Interviewer: What surface does the binder cover? The target is a TIGR04076 family protein from Bacillota, possibly a single domain of it, and the binder is a 90-residue minibinder.

Target: MKKTIKEDWKFEIKVIRDGGCRMGFEEGDTFSCMYECPSGFCPKTMSVLHSLCEAARSGGDYRLLGGSAKDTIDFTCADGVIKFRLHAIHLDD

Starting binder: SEAVIEAGMREAMRLALEAIDEADLSDDQREFAYRQADKRTDRSQEVFKRLIERWREAGLFDESDEELEAMALDFFLLAVLLIIQMLENQ

Co-folded model of the target and the binder:
């Protein structure tokens, strides 16, 4: 596989609470992706991120999953120590 | 191998369809959920394969075939379960 999968969504992720992550994430660190694991992101947490990205791509409203807005939801890393804020961005291209 | 990942994805689809059938959804919601599962399985499989390749290249992945199969299963199934949850909360 060498093709980039193009879709109409971009996702931005911010660390909003750190707590001793073995990867060294600190509050304020950011990541972005469209389809694949963001550069430098936690691979074990990618299942959670992927599921949330697919929910948004399905036209979903994050408030139905406990998010703070239609396009904003917080989730916790796989180890339970880091909290991330996910912002889904529909691309107008 | 990729066959192990494909086996996990097939089992994930079977469980996803069962979960859709069992969920308290309207007929329209259930049909939507089936379409999302069918539409998204190939991309989830491709994303998962790329994730594993990056992990192995970094020397971070040393899981058995059995563990790999379970990871692939969870990767896709979780995505469908969240879609079901959103539909139920509508």
């Amino acid at each position: 596989m060498k093709k980039t999968i193009k879709e109409d969504w971009k996702f931005e992720i911010k660390v909003i609470r750190d707590g001793g992550c073995r990867m060294g994430f600190e509050e304020g660190d950011t990541f972005s992706c469209m389809y694949e694991c963001p550069s430098g992101f936690c691979p074990k947490t990618m299942s959670v991120l992927h599921s949330l990205c697919e929910a948004a791509r399905s036209g979903g409203d994050y408030r139905l999953l406990g998010g703070s807005a239609k396009d904003t939801i917080d989730f916790t890393c796989a180890d339970g120590v880091i909290k991330f804020r996910l912002h889904a961005i529909h691309l107008d291209d | 191998s990729e066959a192990v990942i494909e086996a996990g994805m097939r089992e994930a689809m079977r469980l996803a369809l069962e979960a859709i059938d069992e969920a308290d959804l309207s007929d329209d919601q259930r049909e939507f959920a089936y379409r999302q599962a069918d539409k998204r399985t190939d991309r989830s499989q491709e994303v998962f394969k790329r994730l594993i390749e990056r992990w192995r290249e970094a020397g971070l992945f040393d899981e058995s075939d059995e563990e790999l199969e379970a990871m692939a299963l969870d990767f896709f199934l979780l995505a469908v379960l969240l879609i079901i949850q959103m539909l139920e909360n509508q």

Designer: The binder's second and third helices cover the target's helix from Pro43 to Ser58, the loop around Glu36, and Leu64 and Leu65. The structures, and each change's effect on binding, are computed rather than measured.

Interviewer: The first trial is W55Y, in the second helix, where Trp55 rests against the target's Pro43. What happens?

Designer: Predicted binding is about the same, so the starting design stays the parent, the best so far, on which each trial builds. Tyr55 keeps that contact and hydrogen-bonds to the target's Phe41 backbone. Either ring seems adequate in this setting.

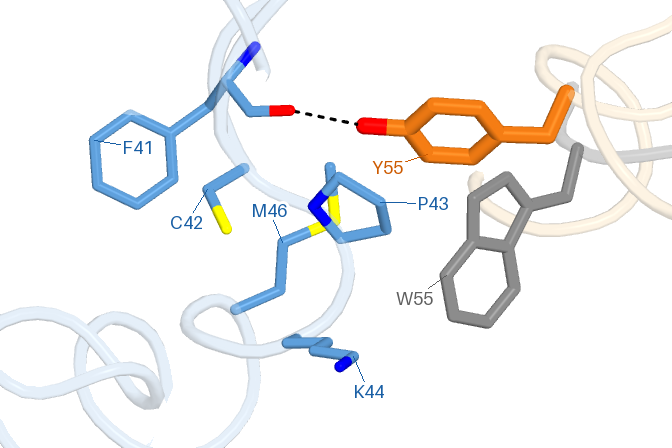
W55Y, old side chain in gray and new in orange, with target residues including Phe41 and Pro43 in blue. In every panel, a dashed line is a polar contact in that particular model; some don't hold up in repeat predictions, and the text doesn't count them.

Interviewer: What about F75V/I83T, in the third helix? Phe75 lies against the target's Met46, Ser47 and His50, and Ile83 against its Ser58.

Designer: The design is far less likely to bind, by the model, and has no reliable placement. Both side chains shrink, probably giving up nonpolar contact, but their effects cannot be separated.

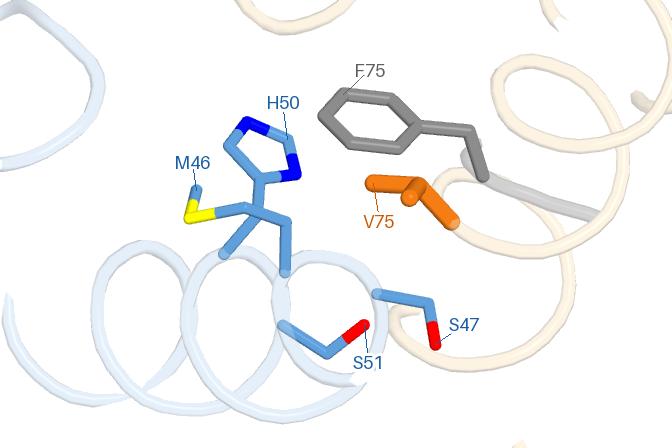
F75V with the target's Met46, Ser47 and His50.

Interviewer: And V47E/R54M? Val47 grazes the target's Tyr35 and His50, while Arg54 forms a salt bridge with its Glu36 and hydrogen-bonds to its Cys37 backbone.

Designer: That ranks worse, and the bound arrangement is uncertain. Methionine cannot replace arginine's polar bonds, and the new glutamate might be repelled by the target's Glu36.

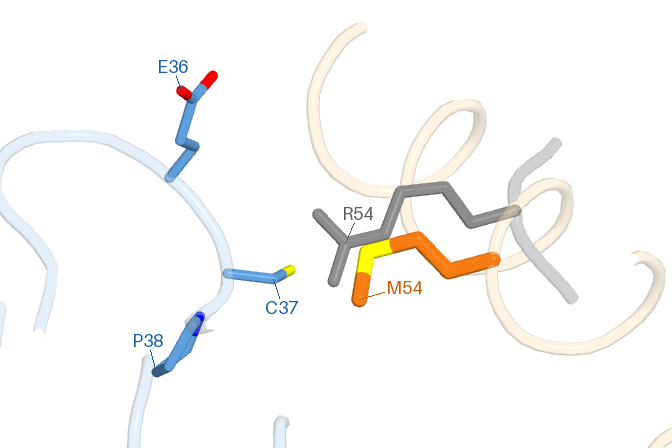
R54M with the target's Glu36, Cys37 and Pro38.

Interviewer: In W55Y/A58E, Trp55 starts on the target's Pro43, and Ala58 has no lasting contact. How does the pair fare?

Designer: The modelled interaction gets stronger, making this the parent. Tyr55 meets the target's Pro43 and Met46 and hydrogen-bonds to its Pro38 backbone. Glu58 hydrogen-bonds to the target's Ser39 and Gly40 backbone. Since W55Y alone is neutral, the gain probably comes from glutamate reaching this loop, perhaps helped by tyrosine.

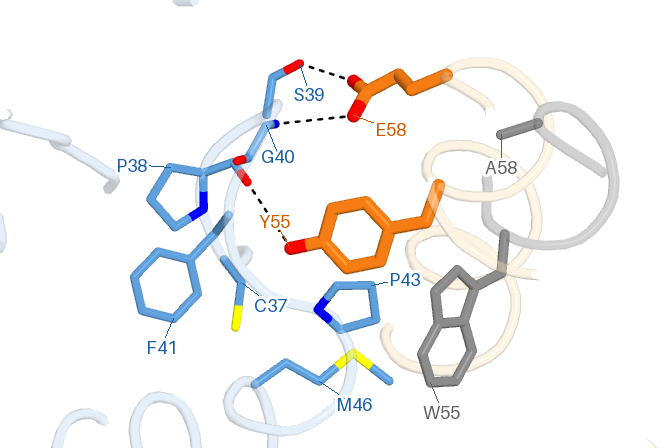
W55Y/A58E with the target's Pro38, Ser39, Gly40 and Pro43.

Interviewer: L51N replaces a second-helix leucine that touches the target's Cys37 and Met46. What follows?

Designer: It is a better predicted binder and becomes the parent. Asn51 keeps those neighbours, adds the target's Glu36, and hydrogen-bonds to the Cys37 backbone. An amide can satisfy exposed loop backbone as leucine cannot, which may explain the gain.

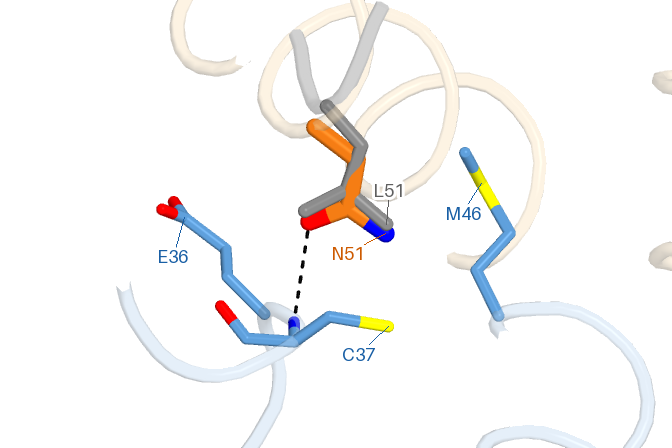
L51N with the target's Glu36, Cys37 and Met46.

Interviewer: How about Y55I/N89L? Tyr55 sits against the target's Phe41, Pro43 and Met46, and Asn89, late in the third helix, hydrogen-bonds to its Leu64 backbone.

Designer: The pair is expected to hurt greatly, and no trustworthy complex emerges. Losing the ring, the hydrogen bond or both could be responsible.

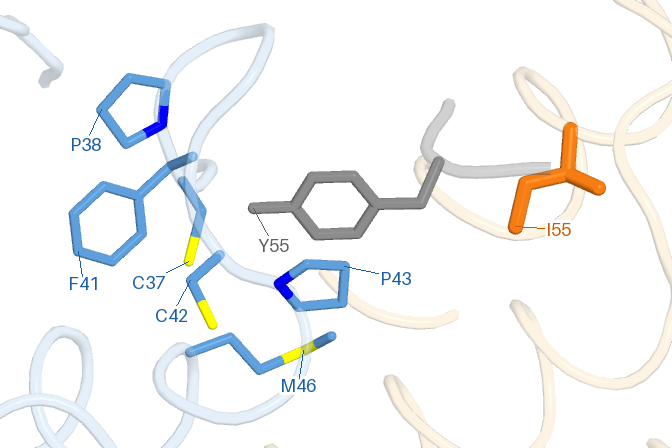
Y55I, overlaid on the earlier design's pose, with the target's Phe41, Pro43 and Met46.

Interviewer: Take R40H/A79M. Arg40 forms a salt bridge with the target's Glu54, and Ala79 faces its Ser51 and Glu54.

Designer: This ranks worse. His40 hydrogen-bonds to Glu54, while Met79 keeps alanine's neighbours and adds a hydrogen bond from its backbone to Ser51. The lost charge pairing may be the cost, or methionine may be too long.

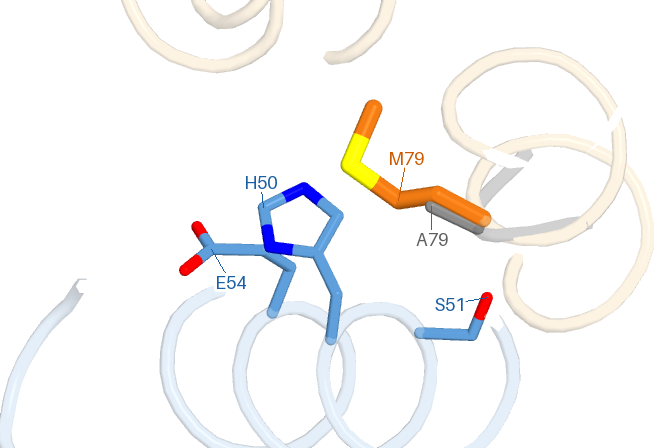
A79M with the target's His50, Ser51 and Glu54.

Interviewer: What does F32N do? Phe32, in the second helix, leans on the target's Ser58.

Designer: The ranking is essentially unchanged, and the parent stays. Asn32 makes no persistent contact, suggesting that the ring contributes little.

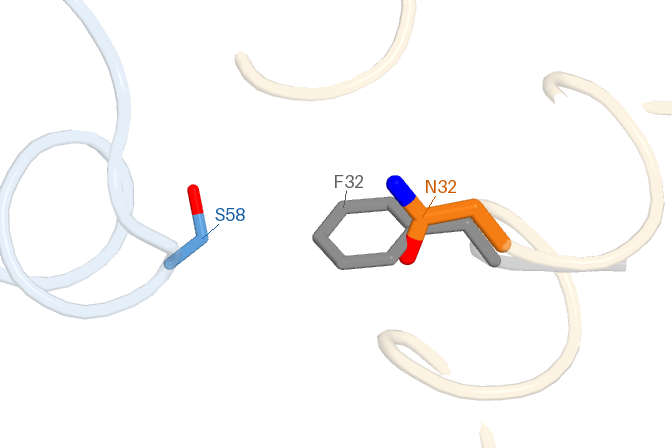
F32N with the target's Ser58.

Interviewer: And L82R/Q85R, in the third helix? Leu82 touches the target's Ser51, Leu52 and Leu65, and Gln85 also meets Leu65.

Designer: It is a much poorer predicted binder, with no dependable pose. Long, charged side chains probably suit this leucine-rich patch badly, though neither change is tested alone.

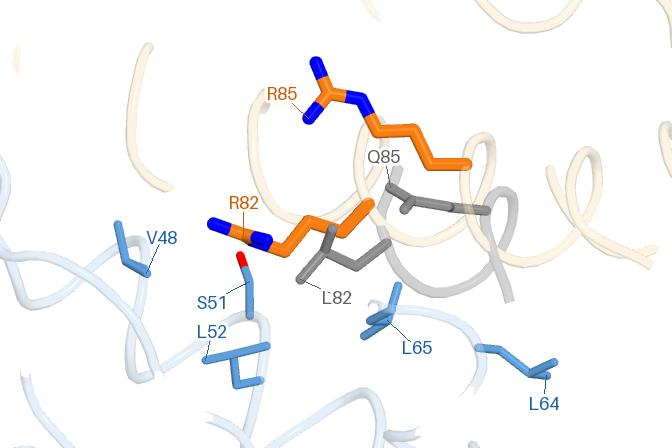
L82R/Q85R with the target's Ser51, Leu52 and Leu65.

Interviewer: Consider E46Y/Y55W. The binder's Glu46 has no steady partner, and Tyr55 lies on the target's Phe41, Pro43 and Met46.

Designer: The modelled interaction gets weaker. Tyr46 only brushes the target's Glu36. Trp55 contacts the target's Cys37, Pro43 and Met46 and bonds to its Phe41 backbone, but the binder's Glu58 loses its bond to Gly40. The larger ring may disturb that neighbour, although Tyr46 could also matter.

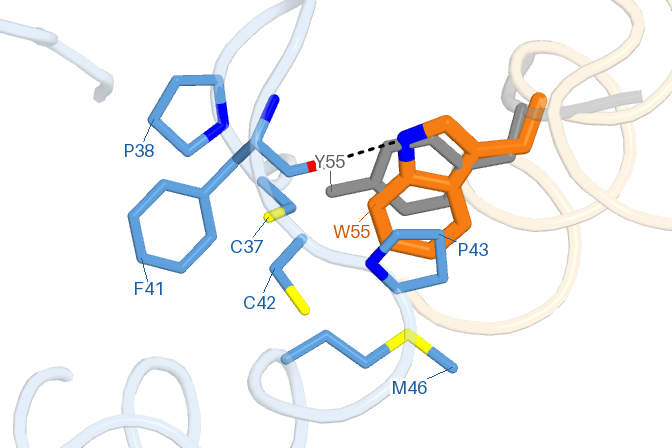
Y55W with the target's Cys37, Phe41, Pro43 and Met46.

Interviewer: What of R43K? Arg43, in the second helix, forms a salt bridge with the target's Glu7 and rests on its Tyr35.

Designer: By the model, binding becomes far less likely. Lys43 still touches Tyr35, but the bridge disappears, as does the one from the binder's Arg54 to the target's Glu36. Arginine's reach and broad charged tip may matter beyond charge alone.

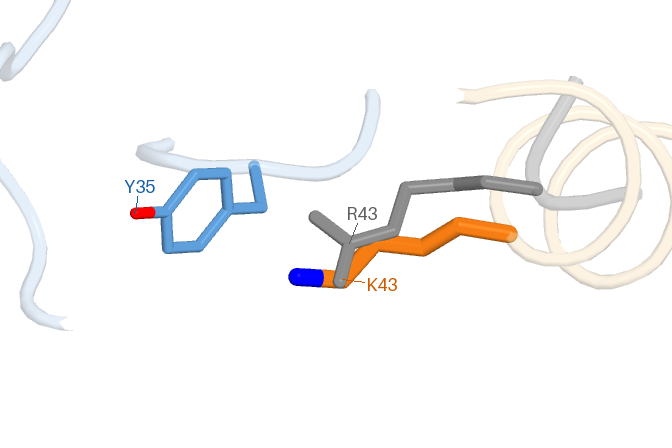
R43K, with the old binder overlaid on the new pose, beside the target's Tyr35.

Interviewer: R43H/N51I changes that same arginine, along with the asparagine bonded to the target's Cys37 backbone. How does it rank?

Designer: Worse than the parent. His43 hydrogen-bonds to the target's Tyr35 but lacks the bridge to Glu7. Ile51 keeps asparagine's neighbours without its backbone bond. Either polar loss could account for the drop.

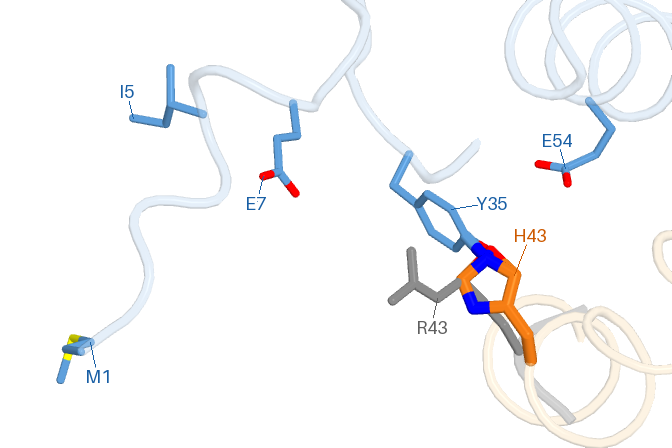
R43H with the target's Glu7 and Tyr35.

Interviewer: And V47I/A79V? Val47 now touches the target's Tyr35 and Glu36, and Ala79 its Ser51 and Glu54.

Designer: Together they are expected to help, and both pass into the new parent. Ile47 lies against the target's Tyr35 and His50, while Val79 keeps alanine's partners. Slightly larger nonpolar groups may fill the space better, but neither can be credited alone.

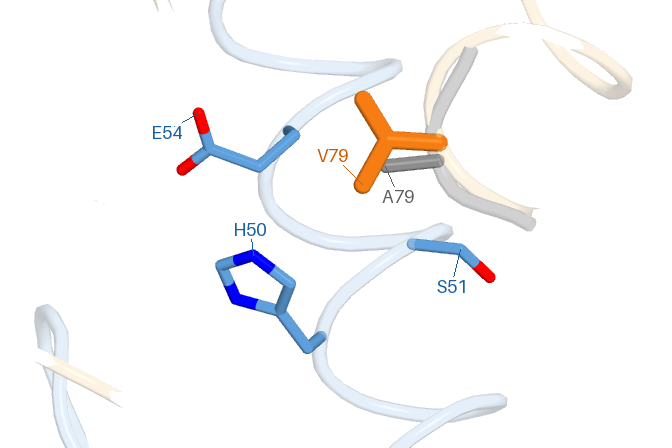
A79V with the target's His50, Ser51 and Glu54.

Interviewer: I47F then replaces that isoleucine beside the target's Tyr35 and His50. What is the result?

Designer: A poorer predicted binder. Phe47 touches the same residues, but the binder's Glu58 loses its bond to the target's Gly40, and the binder's loop residue Leu60 leaves Met23 and Gly40. The ring's bulk may shift the binder.

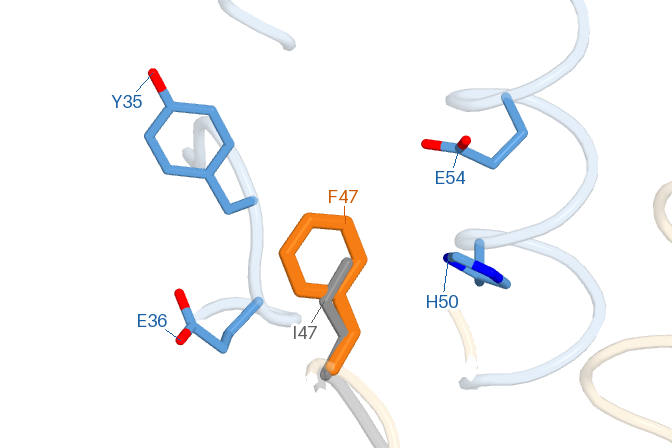
I47F with the target's Tyr35 and His50.

Interviewer: What about V79P, where valine faces the target's Ser51 and Glu54?

Designer: The modelled interaction gets much weaker. Pro79 keeps those contacts, but the adjacent Leu78 loses the target's Val48 and Ser51. Proline lacks a backbone amide hydrogen and probably distorts the third helix.

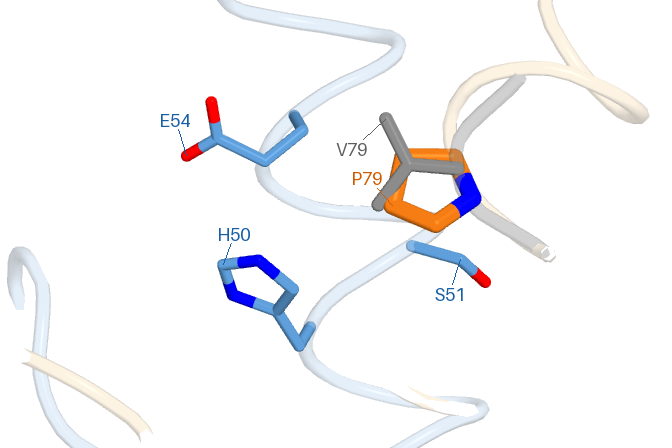
V79P with the target's Ser51 and Glu54.

Interviewer: And I47F/Y55W? Ile47 meets the target's Tyr35 and His50, while Tyr55 touches its Cys37, Phe41 and Pro43 and bonds to its Pro38 backbone.

Designer: This ranks far worse. Phe47 adds contact with the target's Glu36, while Trp55 rests on its Pro43 and Met46 without the backbone bond. The binder's Glu58 again loses Gly40. The drop exceeds that of I47F alone, suggesting that tryptophan adds a cost here.

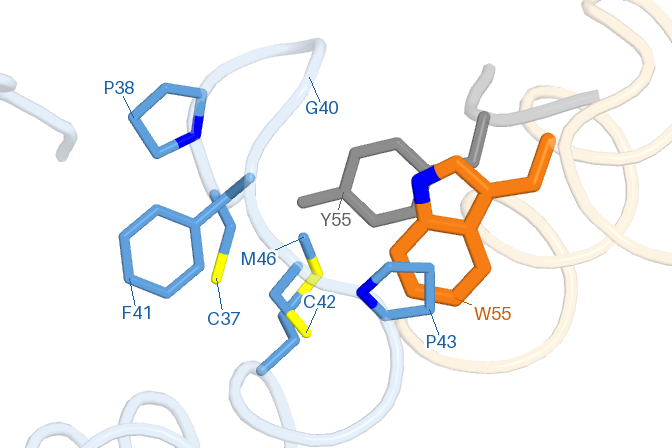
Y55W with the target's Pro38, Gly40, Pro43 and Met46.

Interviewer: Which design is best overall?

Designer: The one carrying V47I/L51N/W55Y/A58E/A79V. It ranks far better than the start, and its interface is confidently predicted.

Final binder: SEAVIEAGMREAMRLALEAIDEADLSDDQREFAYRQADKRTDRSQEIFKRNIERYREEGLFDESDEELEAMALDFFLLVVLLIIQMLENQ

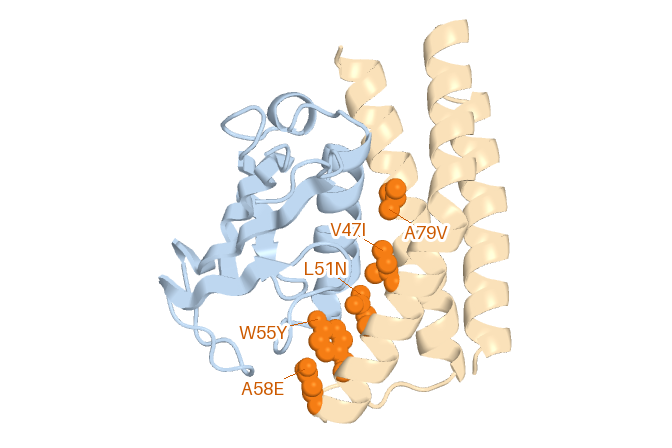
The final complex, target in pale blue and binder in pale orange, with side chains that differ from the start as orange spheres.

Interviewer: What does this target want from a binder?

Designer: Along the target's loop from Glu36 to Gly40, the predictions favor side chains that hydrogen-bond to backbone: the binder's Asn51, Arg54, Tyr55 and Glu58, with the tyrosine ring also covering the target's Pro43. They favor the binder's Arg40, paired with the target's Glu54, and Arg43 against the target's Tyr35. Arg43's salt bridge is absent from the final model, so contacts only partly explain that preference.

Along the target's helix, they favor nonpolar binder residues: moderately sized Ile47 and Val79, alongside Phe75, Leu82 and Ile83, though much of that evidence comes from paired changes. They disfavor lysine at binder position 43, phenylalanine at 47, proline at 79, and probably tryptophan at 55 once Glu58 is present, or arginines facing the target's leucine patch.